User: The target is a bacterial phosphatidylethanolamine-binding protein: MTTSAFTDGGEIPQKYTQAVQSPVSPKLEWTNVPDGTVTFVLNMLDPDTALQRKTDTVVHWVAFNIPGTAHELPENVPPNAQLPDGTVQIKNQGGVVGFRGPGAPAIGPNHHYTWELYALDTKLDLGPDATRADVLKAIDGHILGKAVLMGRFKRP

The starting nanobody, numbered sequentially along its chain, is: QVQLVESGGGVVQPGRSLRLSCAASGFTSSNSASGWYRQAPGKQRELVASIDDGDGSTNYADSVKGRFTISRDNSKNTMYLQMNSLKPEDTAVYYCAKLLYSGGRYSMYWGQGTQVTVSS

A model of the two together, with the target as the first chain:
Amino acid sequence: MTTSAFTDGGEIPQKYTQAVQSPVSPKLEWTNVPDGTVTFVLNMLDPDTALQRKTDTVVHWVAFNIPGTAHELPENVPPNAQLPDGTVQIKNQGGVVGFRGPGAPAIGPNHHYTWELYALDTKLDLGPDATRADVLKAIDGHILGKAVLMGRFKRP
Amino acid sequence: QVQLVESGGGVVQPGRSLRLSCAASGFTSSNSASGWYRQAPGKQRELVASIDDGDGSTNYADSVKGRFTISRDNSKNTMYLQMNSLKPEDTAVYYCAKLLYSGGRYSMYWGQGTQVTVSS
Repeated sequence: MTTSAFTDGGEIPQKYTQAVQSPVSPKLEWTNVPDGTVTFVLNMLDPDTALQRKTDTVVHWVAFNIPGTAHELPENVPPNAQLPDGTVQIKNQGGVVGFRGPGAPAIGPNHHYTWELYALDTKLDLGPDATRADVLKAIDGHILGKAVLMGRFKRP
Repeated sequence: QVQLVESGGGVVQPGRSLRLSCAASGFTSSNSASGWYRQAPGKQRELVASIDDGDGSTNYADSVKGRFTISRDNSKNTMYLQMNSLKPEDTAVYYCAKLLYSGGRYSMYWGQGTQVTVSS
């Protein structure tokens, strides 16, 4: 999985971050889709955070039932729980549906924002009220492939 | 500019039918997906039905499966929602929407809405 917005492990442009008033999701692209792929799941997280002494991390973006014929998510995925192509998005850590841009503070290290893409042999029988934990449990045993992209950010 | 205009809303009795229309203008791309959303008072806007503008694949909310049918007439640039066996819980403002892919990015376009009221 790649993006034209930054190199893997590179700096995330401010356009896609909370450094601007209305950040948009970056364009994500992928190849080598496994045969039998029915849907994808996208999971964006900030591994540099911990929530109340747990191994879980900030929910930046979870989208599931992305069509298995897709080879990209375009820039500016709309903040709707259900898209006309069948994609479902849950609430992020800010309580808003869809993409939550990187918001790492200016003081301290860059955070390592990570996008995980899973190719699945099934469609998930879940709605937009599902949690990230529900989604991750539902994909267990259905994963045909995985791709990862990482970008770094902190506020200027 | 892309414009979407809904029509066909109204007040009907339970068990009756309505057909909504969504006329699109200013649209030049075929790489899109279209849908009908509804919003009842005090509720979140929900997807009711969708159609892929390329391959014609359809999806429906569980609450409307078997009662509602989405369709298109590409020669008129118009999308339809046939609503049969209407129930009071179908009462909402109905919006047509188009998700356009152009220039490597998504744009979402909305109509202004049409009221559907199902009551005795």

Expert: Every structure and change in binding described here is a computational prediction, not an observation.

User: What does S50A/Y101F do to the nanobody?

Expert: In CDR2, S50 rests against target P84 and hydrogen-bonds to its backbone. In CDR3, Y101 lies against target E72 and P74 and hydrogen-bonds to E72. The variant ranks lower than the start, which stays the running best. It has no reliable pose from which to read contacts. Each substitution removes a hydrogen-bonding hydroxyl, so either could be responsible.

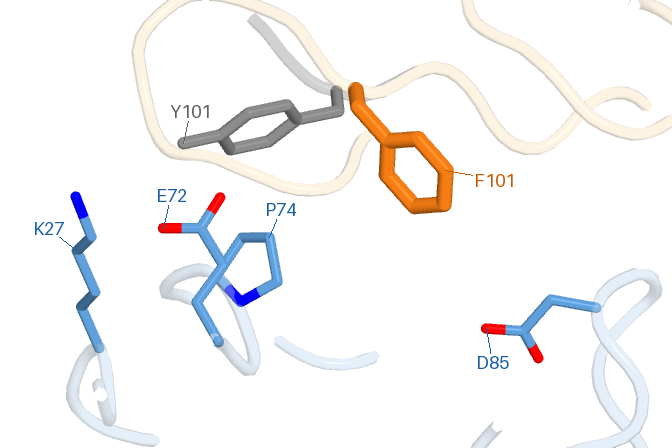
Y101F is shown near target K27, E72, P74 and D85, with the old side chain gray, the new one orange and target residues blue. Only one of the repeated predictions is pictured each time, with dashes for its possible hydrogen bonds; the text follows the consensus of the predictions, so the two can differ.

User: How about Y101Q alone, replacing that ring beside target E72 and P74?

Expert: This ranks higher and becomes the running best. Q101 keeps the hydrogen bond to E72 and the contact with P74. Elsewhere, binder A33 now reaches target D85, and binder L99 reaches target L83. The position apparently needs no ring, and a flexible polar side chain may let the neighboring surface settle closer.

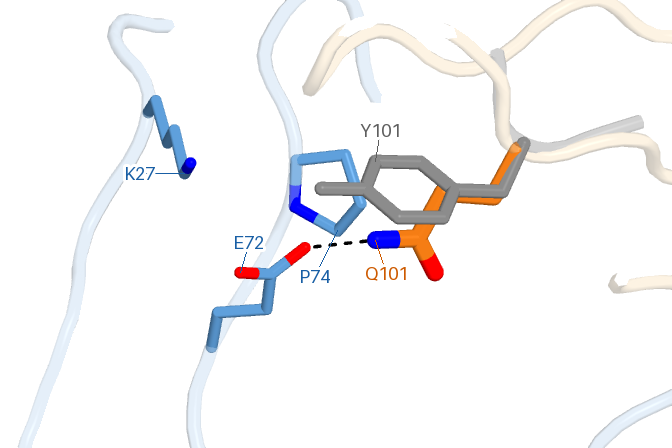
Y101Q is shown with target K27, E72 and P74.

User: With Q101 carried forward, what happens with L99S?

Expert: L99, in CDR3, sits against target P78, L83 and P84. With serine there, the design ranks far lower and cannot be placed confidently on the target. A small polar side chain probably leaves this nonpolar patch uncovered.

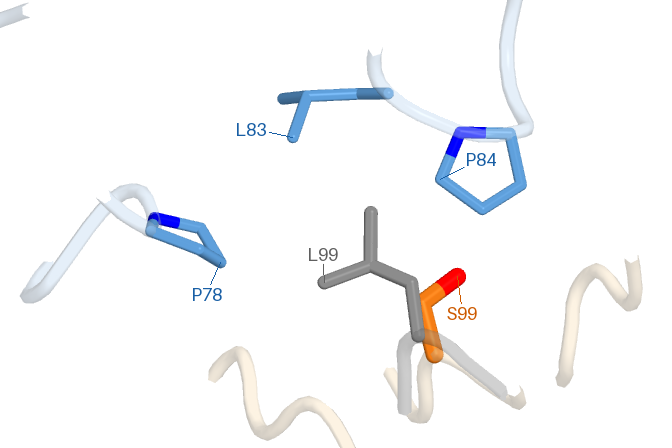
L99S is overlaid on the earlier pose beside target P78, L83 and P84.

User: And D52E/Q101Y?

Expert: D52, in CDR2, has no stable target contact, while Q101 hydrogen-bonds to target E72 and touches P74. The pair ranks lower. E52 only grazes target P84 and D85. Y101 recovers its original contacts, but those gained with target D85 and L83 disappear. Undoing the glutamine substitution likely explains the drop, though E52 may contribute.

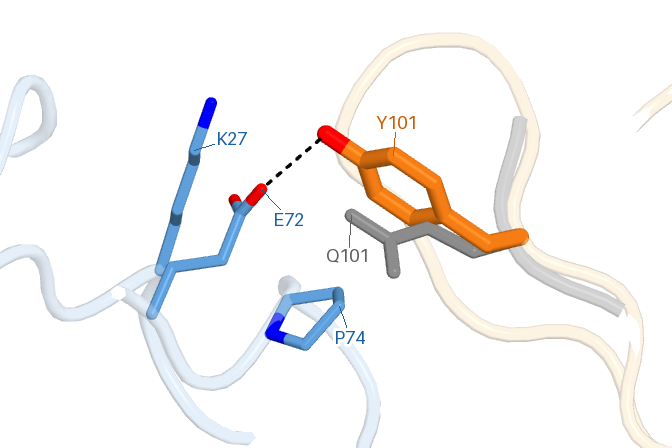
Q101Y appears alongside target K27, E72 and P74.

User: Further along CDR3, how does G104N/R105Y fare?

Expert: G104 makes a backbone-to-backbone hydrogen bond with target E75. R105 forms a salt bridge with E75 and lies against E75 and N76, close to the target's similarly charged K15. The variant ranks far lower, with no dependable pose. Losing the salt bridge could hurt, as could losing glycine's backbone freedom.

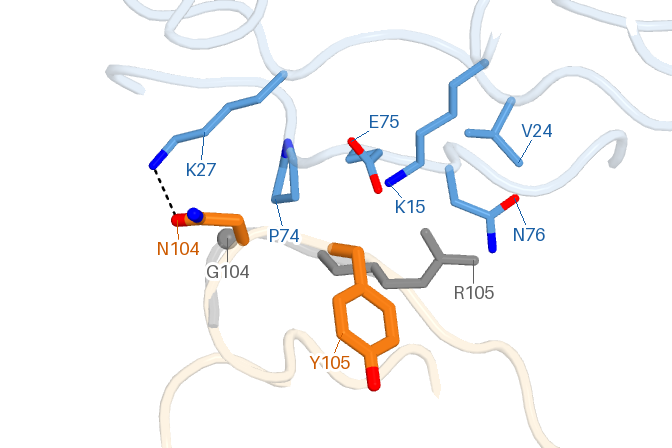
G104N/R105Y is drawn with target residues including K15, E75 and N76.

User: What about G104I/Y106T?

Expert: Like G104, Y106 pairs its backbone with that of target E75. It also makes a backbone hydrogen bond to target N76 and covers P74, V77 and P78. This variant ranks far lower too, and its placement is uncertain. Two beta-branched residues may distort the backbone pairing, and threonine offers much less surface than tyrosine.

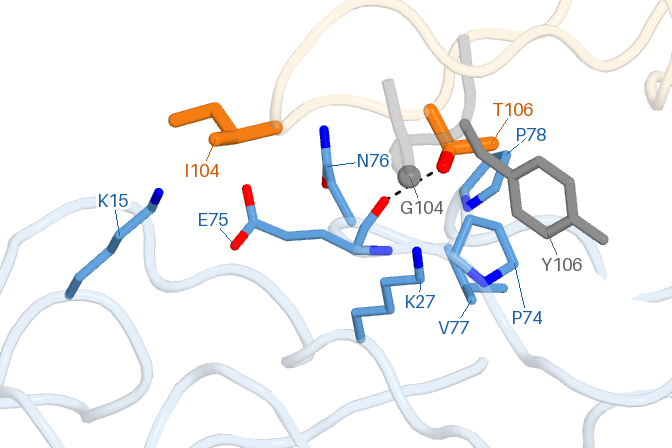
G104I/Y106T is shown along the target stretch from P74 to P78.

User: What comes of A33R/M108V?

Expert: A33, in CDR1, touches target P84 and D85, and M108, in CDR3, touches target P78 and P84. Together the substitutions rank far lower and yield no trustworthy pose. Arginine may fit poorly despite the nearby acidic D85, or valine may be too short to reach the prolines.

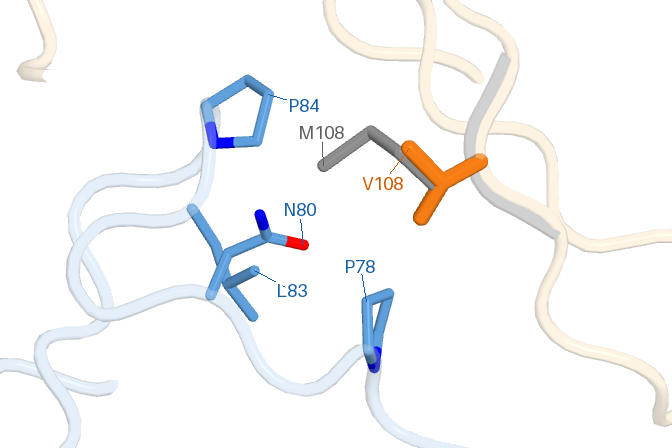
M108V is overlaid on the earlier pose near target P78, N80, L83 and P84.

User: How does S50A/R105H compare?

Expert: S50 supplies a hydrogen bond to the backbone of target P84, and R105 the salt bridge to target E75. The variant ranks lower than the running best. A50 still touches P84 without the hydrogen bond, while H105 touches and hydrogen-bonds to E75 but gives up the salt bridge and the N76 contact. Binder A33 also loses target D85. Weaker polar interactions at either site could account for this.

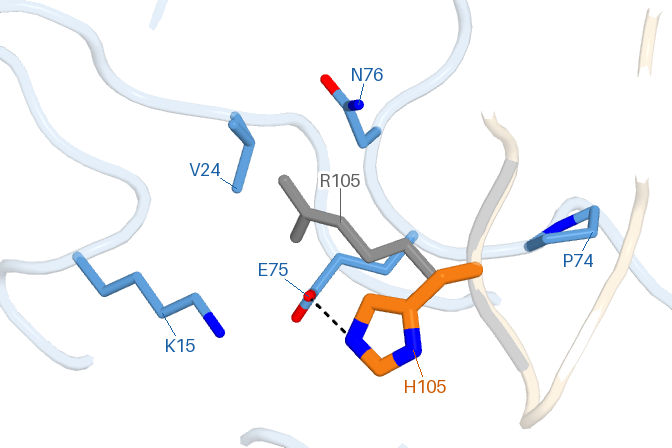
R105H is shown with target K15, V24, P74, E75 and N76.

User: What does G35D do in CDR1?

Expert: G35 only brushes target P84. With aspartate, the design ranks far lower, and no clear binding arrangement emerges. There is probably little room here for a side chain, especially a charged one that would have to shed water. A position can matter even when it makes little contact.

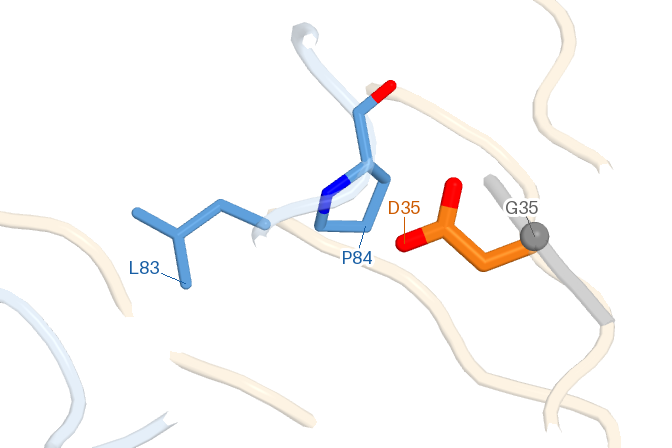
G35D is superimposed on the earlier pose next to target L83 and P84.

User: And R105K/Y106D?

Expert: R105 pairs with the charge of target E75, and Y106 lies across target P74, V77 and P78. The result ranks far lower and lacks a reliable pose. Lysine preserves the positive charge, so the likelier problem is a carboxylate replacing the ring on a nonpolar surface, although neither substitution is isolated.

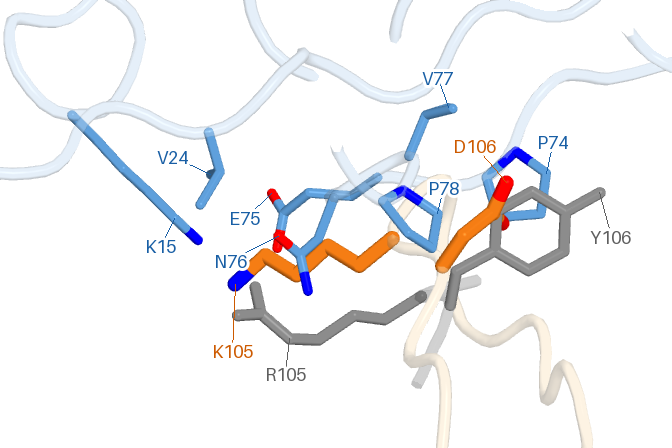
R105K/Y106D is overlaid on the earlier pose near target K15 and P74 through P78.

User: What happens with A33W/D52N?

Expert: A33 offers just a methyl group to target P84 and D85, and D52 has no lasting contact. This variant ranks far higher and becomes the running best. W33 lies against the same two residues, while N52 still has no steady partner. Binder N59 gains a hydrogen bond to the P84 backbone, though binder L99 loses target L83 and binder M108 loses P84. A broad indole against proline is a plausible source of the gain, but removing a negative charge near D85 may also help.

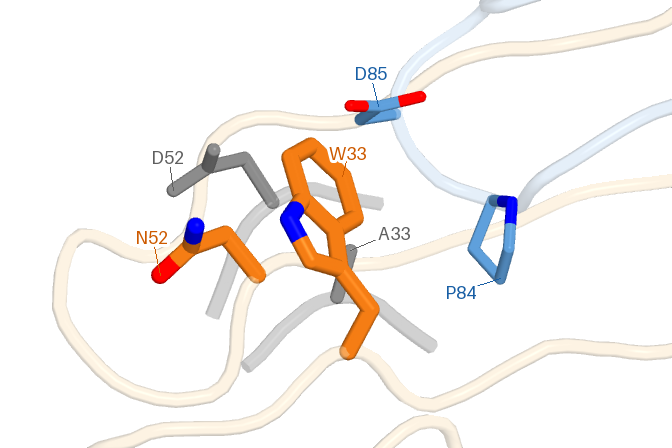
A33W/D52N is shown with target P84 and D85.

User: Keeping W33, N52 and Q101, what does S50Y give?

Expert: S50 still touches target P84 and hydrogen-bonds to its backbone. Tyrosine ranks far lower, leaving the pose unresolved. Its hydroxyl likely extends too far to reproduce the bond, and its ring may crowd P84.

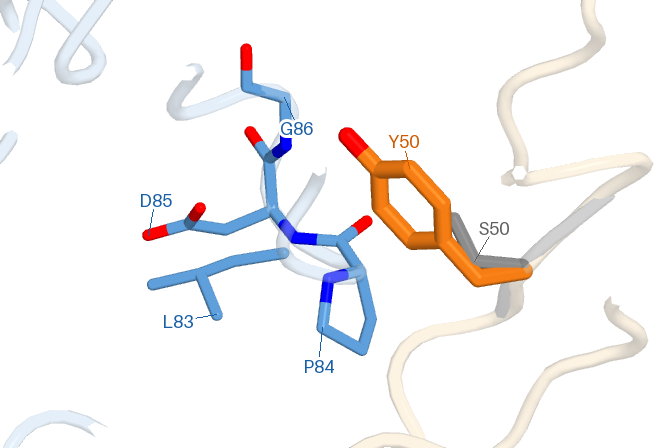
S50Y is superimposed on the earlier pose beside target L83 through G86.

User: How about W33I/G104K?

Expert: W33 covers target P84 and D85, and G104 bonds to the backbone of target E75. Replacing both gives a design that ranks far lower. I33 touches the same residues, and K104 keeps the backbone bond while reaching target K27. Binder Y37, L47 and M108 gain contact with P84, but N59 loses its hydrogen bond. Isoleucine may cover the proline less well, and the two lysines may repel each other.

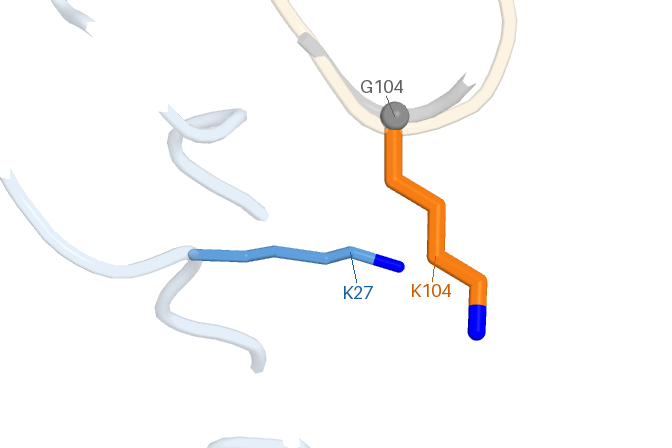
G104K is drawn beside target K27.

User: What about W33N/R105Q?

Expert: This replaces the ring on target P84 and D85 and the arginine on target E75 and N76. It ranks far lower. N33 still meets P84 and D85, and Q105 touches and hydrogen-bonds to E75 without a salt bridge. Binder L99 and M108 regain target L83 and P84 respectively, while the N59 bond disappears. Less surface at position 33 and the missing charge at 105 could both contribute.

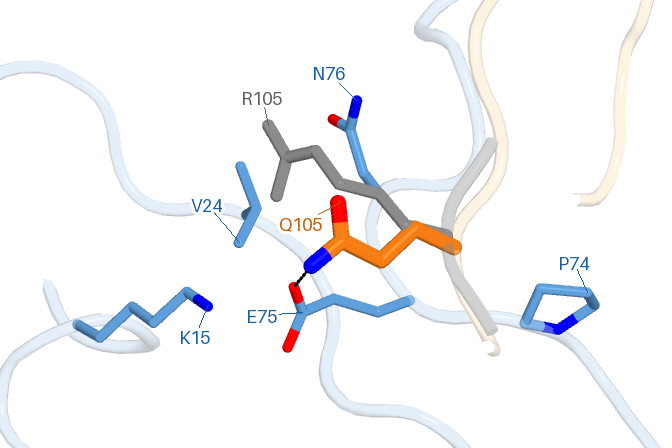
R105Q appears with target K15, V24, P74, E75 and N76.

User: And W33H/R105Y, at the same positions?

Expert: The starting points are again W33 on target P84 and D85, and R105 bridging to target E75. The aromatic pair also ranks far lower. H33 keeps tryptophan's partners, and Y105 touches E75 and N76, hydrogen-bonding to N76. Binder M108 regains P84, but the salt bridge and the N59 bond are gone. That bond vanishes in each variant replacing W33, even with N52 present, which suggests that tryptophan supports it.

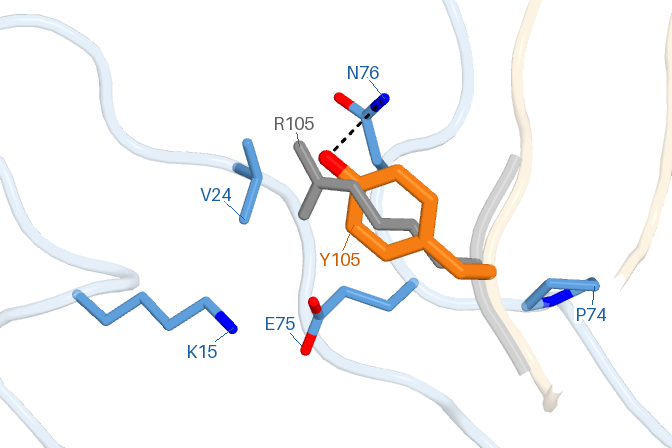
R105Y is shown among target K15, V24, P74, E75 and N76.

User: What does Y106P do by itself?

Expert: Y106 covers target P74, V77 and P78 and makes backbone hydrogen bonds to E75 and N76. Proline ranks far lower. It touches P74, N76 and P78 but makes neither bond. Binder Q101 and G104 lose their hydrogen bonds too, and R105 no longer nestles against E75, although M108 regains target P84. Proline lacks both a backbone NH and an aromatic ring, and it probably shifts this whole stretch of CDR3.

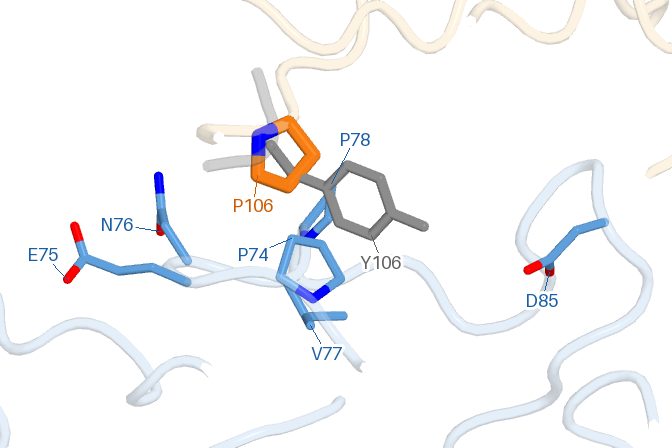
Y106P is drawn with target P74 through P78 and D85.

User: And L99F?

Expert: In the running best, L99 touches target P78 and P84. The phenylalanine variant ranks far lower. F99 keeps both contacts and adds target L83, while binder Y106 and M108 gain packing against target N76 and P84 respectively. Binder Q101 loses its hydrogen bond to target E72. The larger ring may displace CDR3, but the contacts alone do not explain so large a drop.

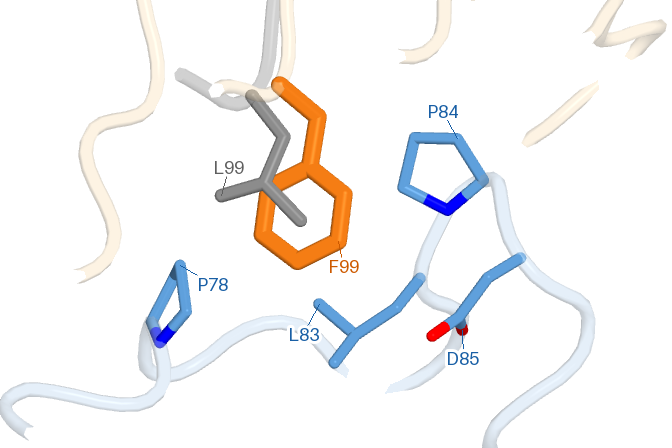
L99F is shown with target P78, L83, P84 and D85.

User: Which design is best overall?

Expert: A33W/D52N/Y101Q, which ranks far higher than the start and has a confidently predicted interface. Its sequence is: QVQLVESGGGVVQPGRSLRLSCAASGFTSSNSWSGWYRQAPGKQRELVASINDGDGSTNYADSVKGRFTISRDNSKNTMYLQMNSLKPEDTAVYYCAKLLQSGGRYSMYWGQGTQVTVSS

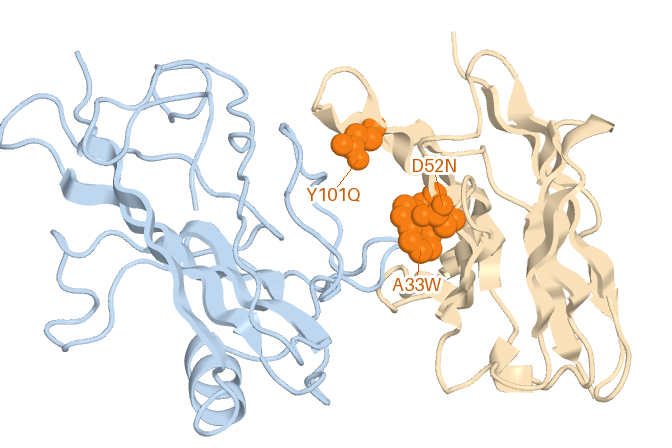
The final complex has the target in pale blue and the binder in pale orange, with the A33W/D52N/Y101Q side chains as orange spheres.

User: What does this target want from a binder?

Expert: The predictions favor a close fit to two proline-containing loop segments. Around target Q82 to D85, they favor a large aromatic W33, whose benefit is not separated from that of neutral N52. Small, polar S50 hydrogen-bonds to the target backbone there, as do N59 and framework Y37, while framework L47 rests against Q82. Nonpolar L99 spans target P78 and P84, with M108 also touching P78.

Along target E72 to P78, they favor a flexible hydrogen-bonding Q101, backbone pairing through G104 and Y106, and the Y106 ring over the nonpolar residues. Arginine at 105 appears to suit target E75, although positions 104, 105 and 108 only ever change alongside another.

They disfavor bulk at binder position 50, aspartate at 35, proline at 106, and either a small polar or a larger aromatic side chain at 99. Extra contacts that come at the expense of existing hydrogen bonds are no assurance of stronger predicted binding.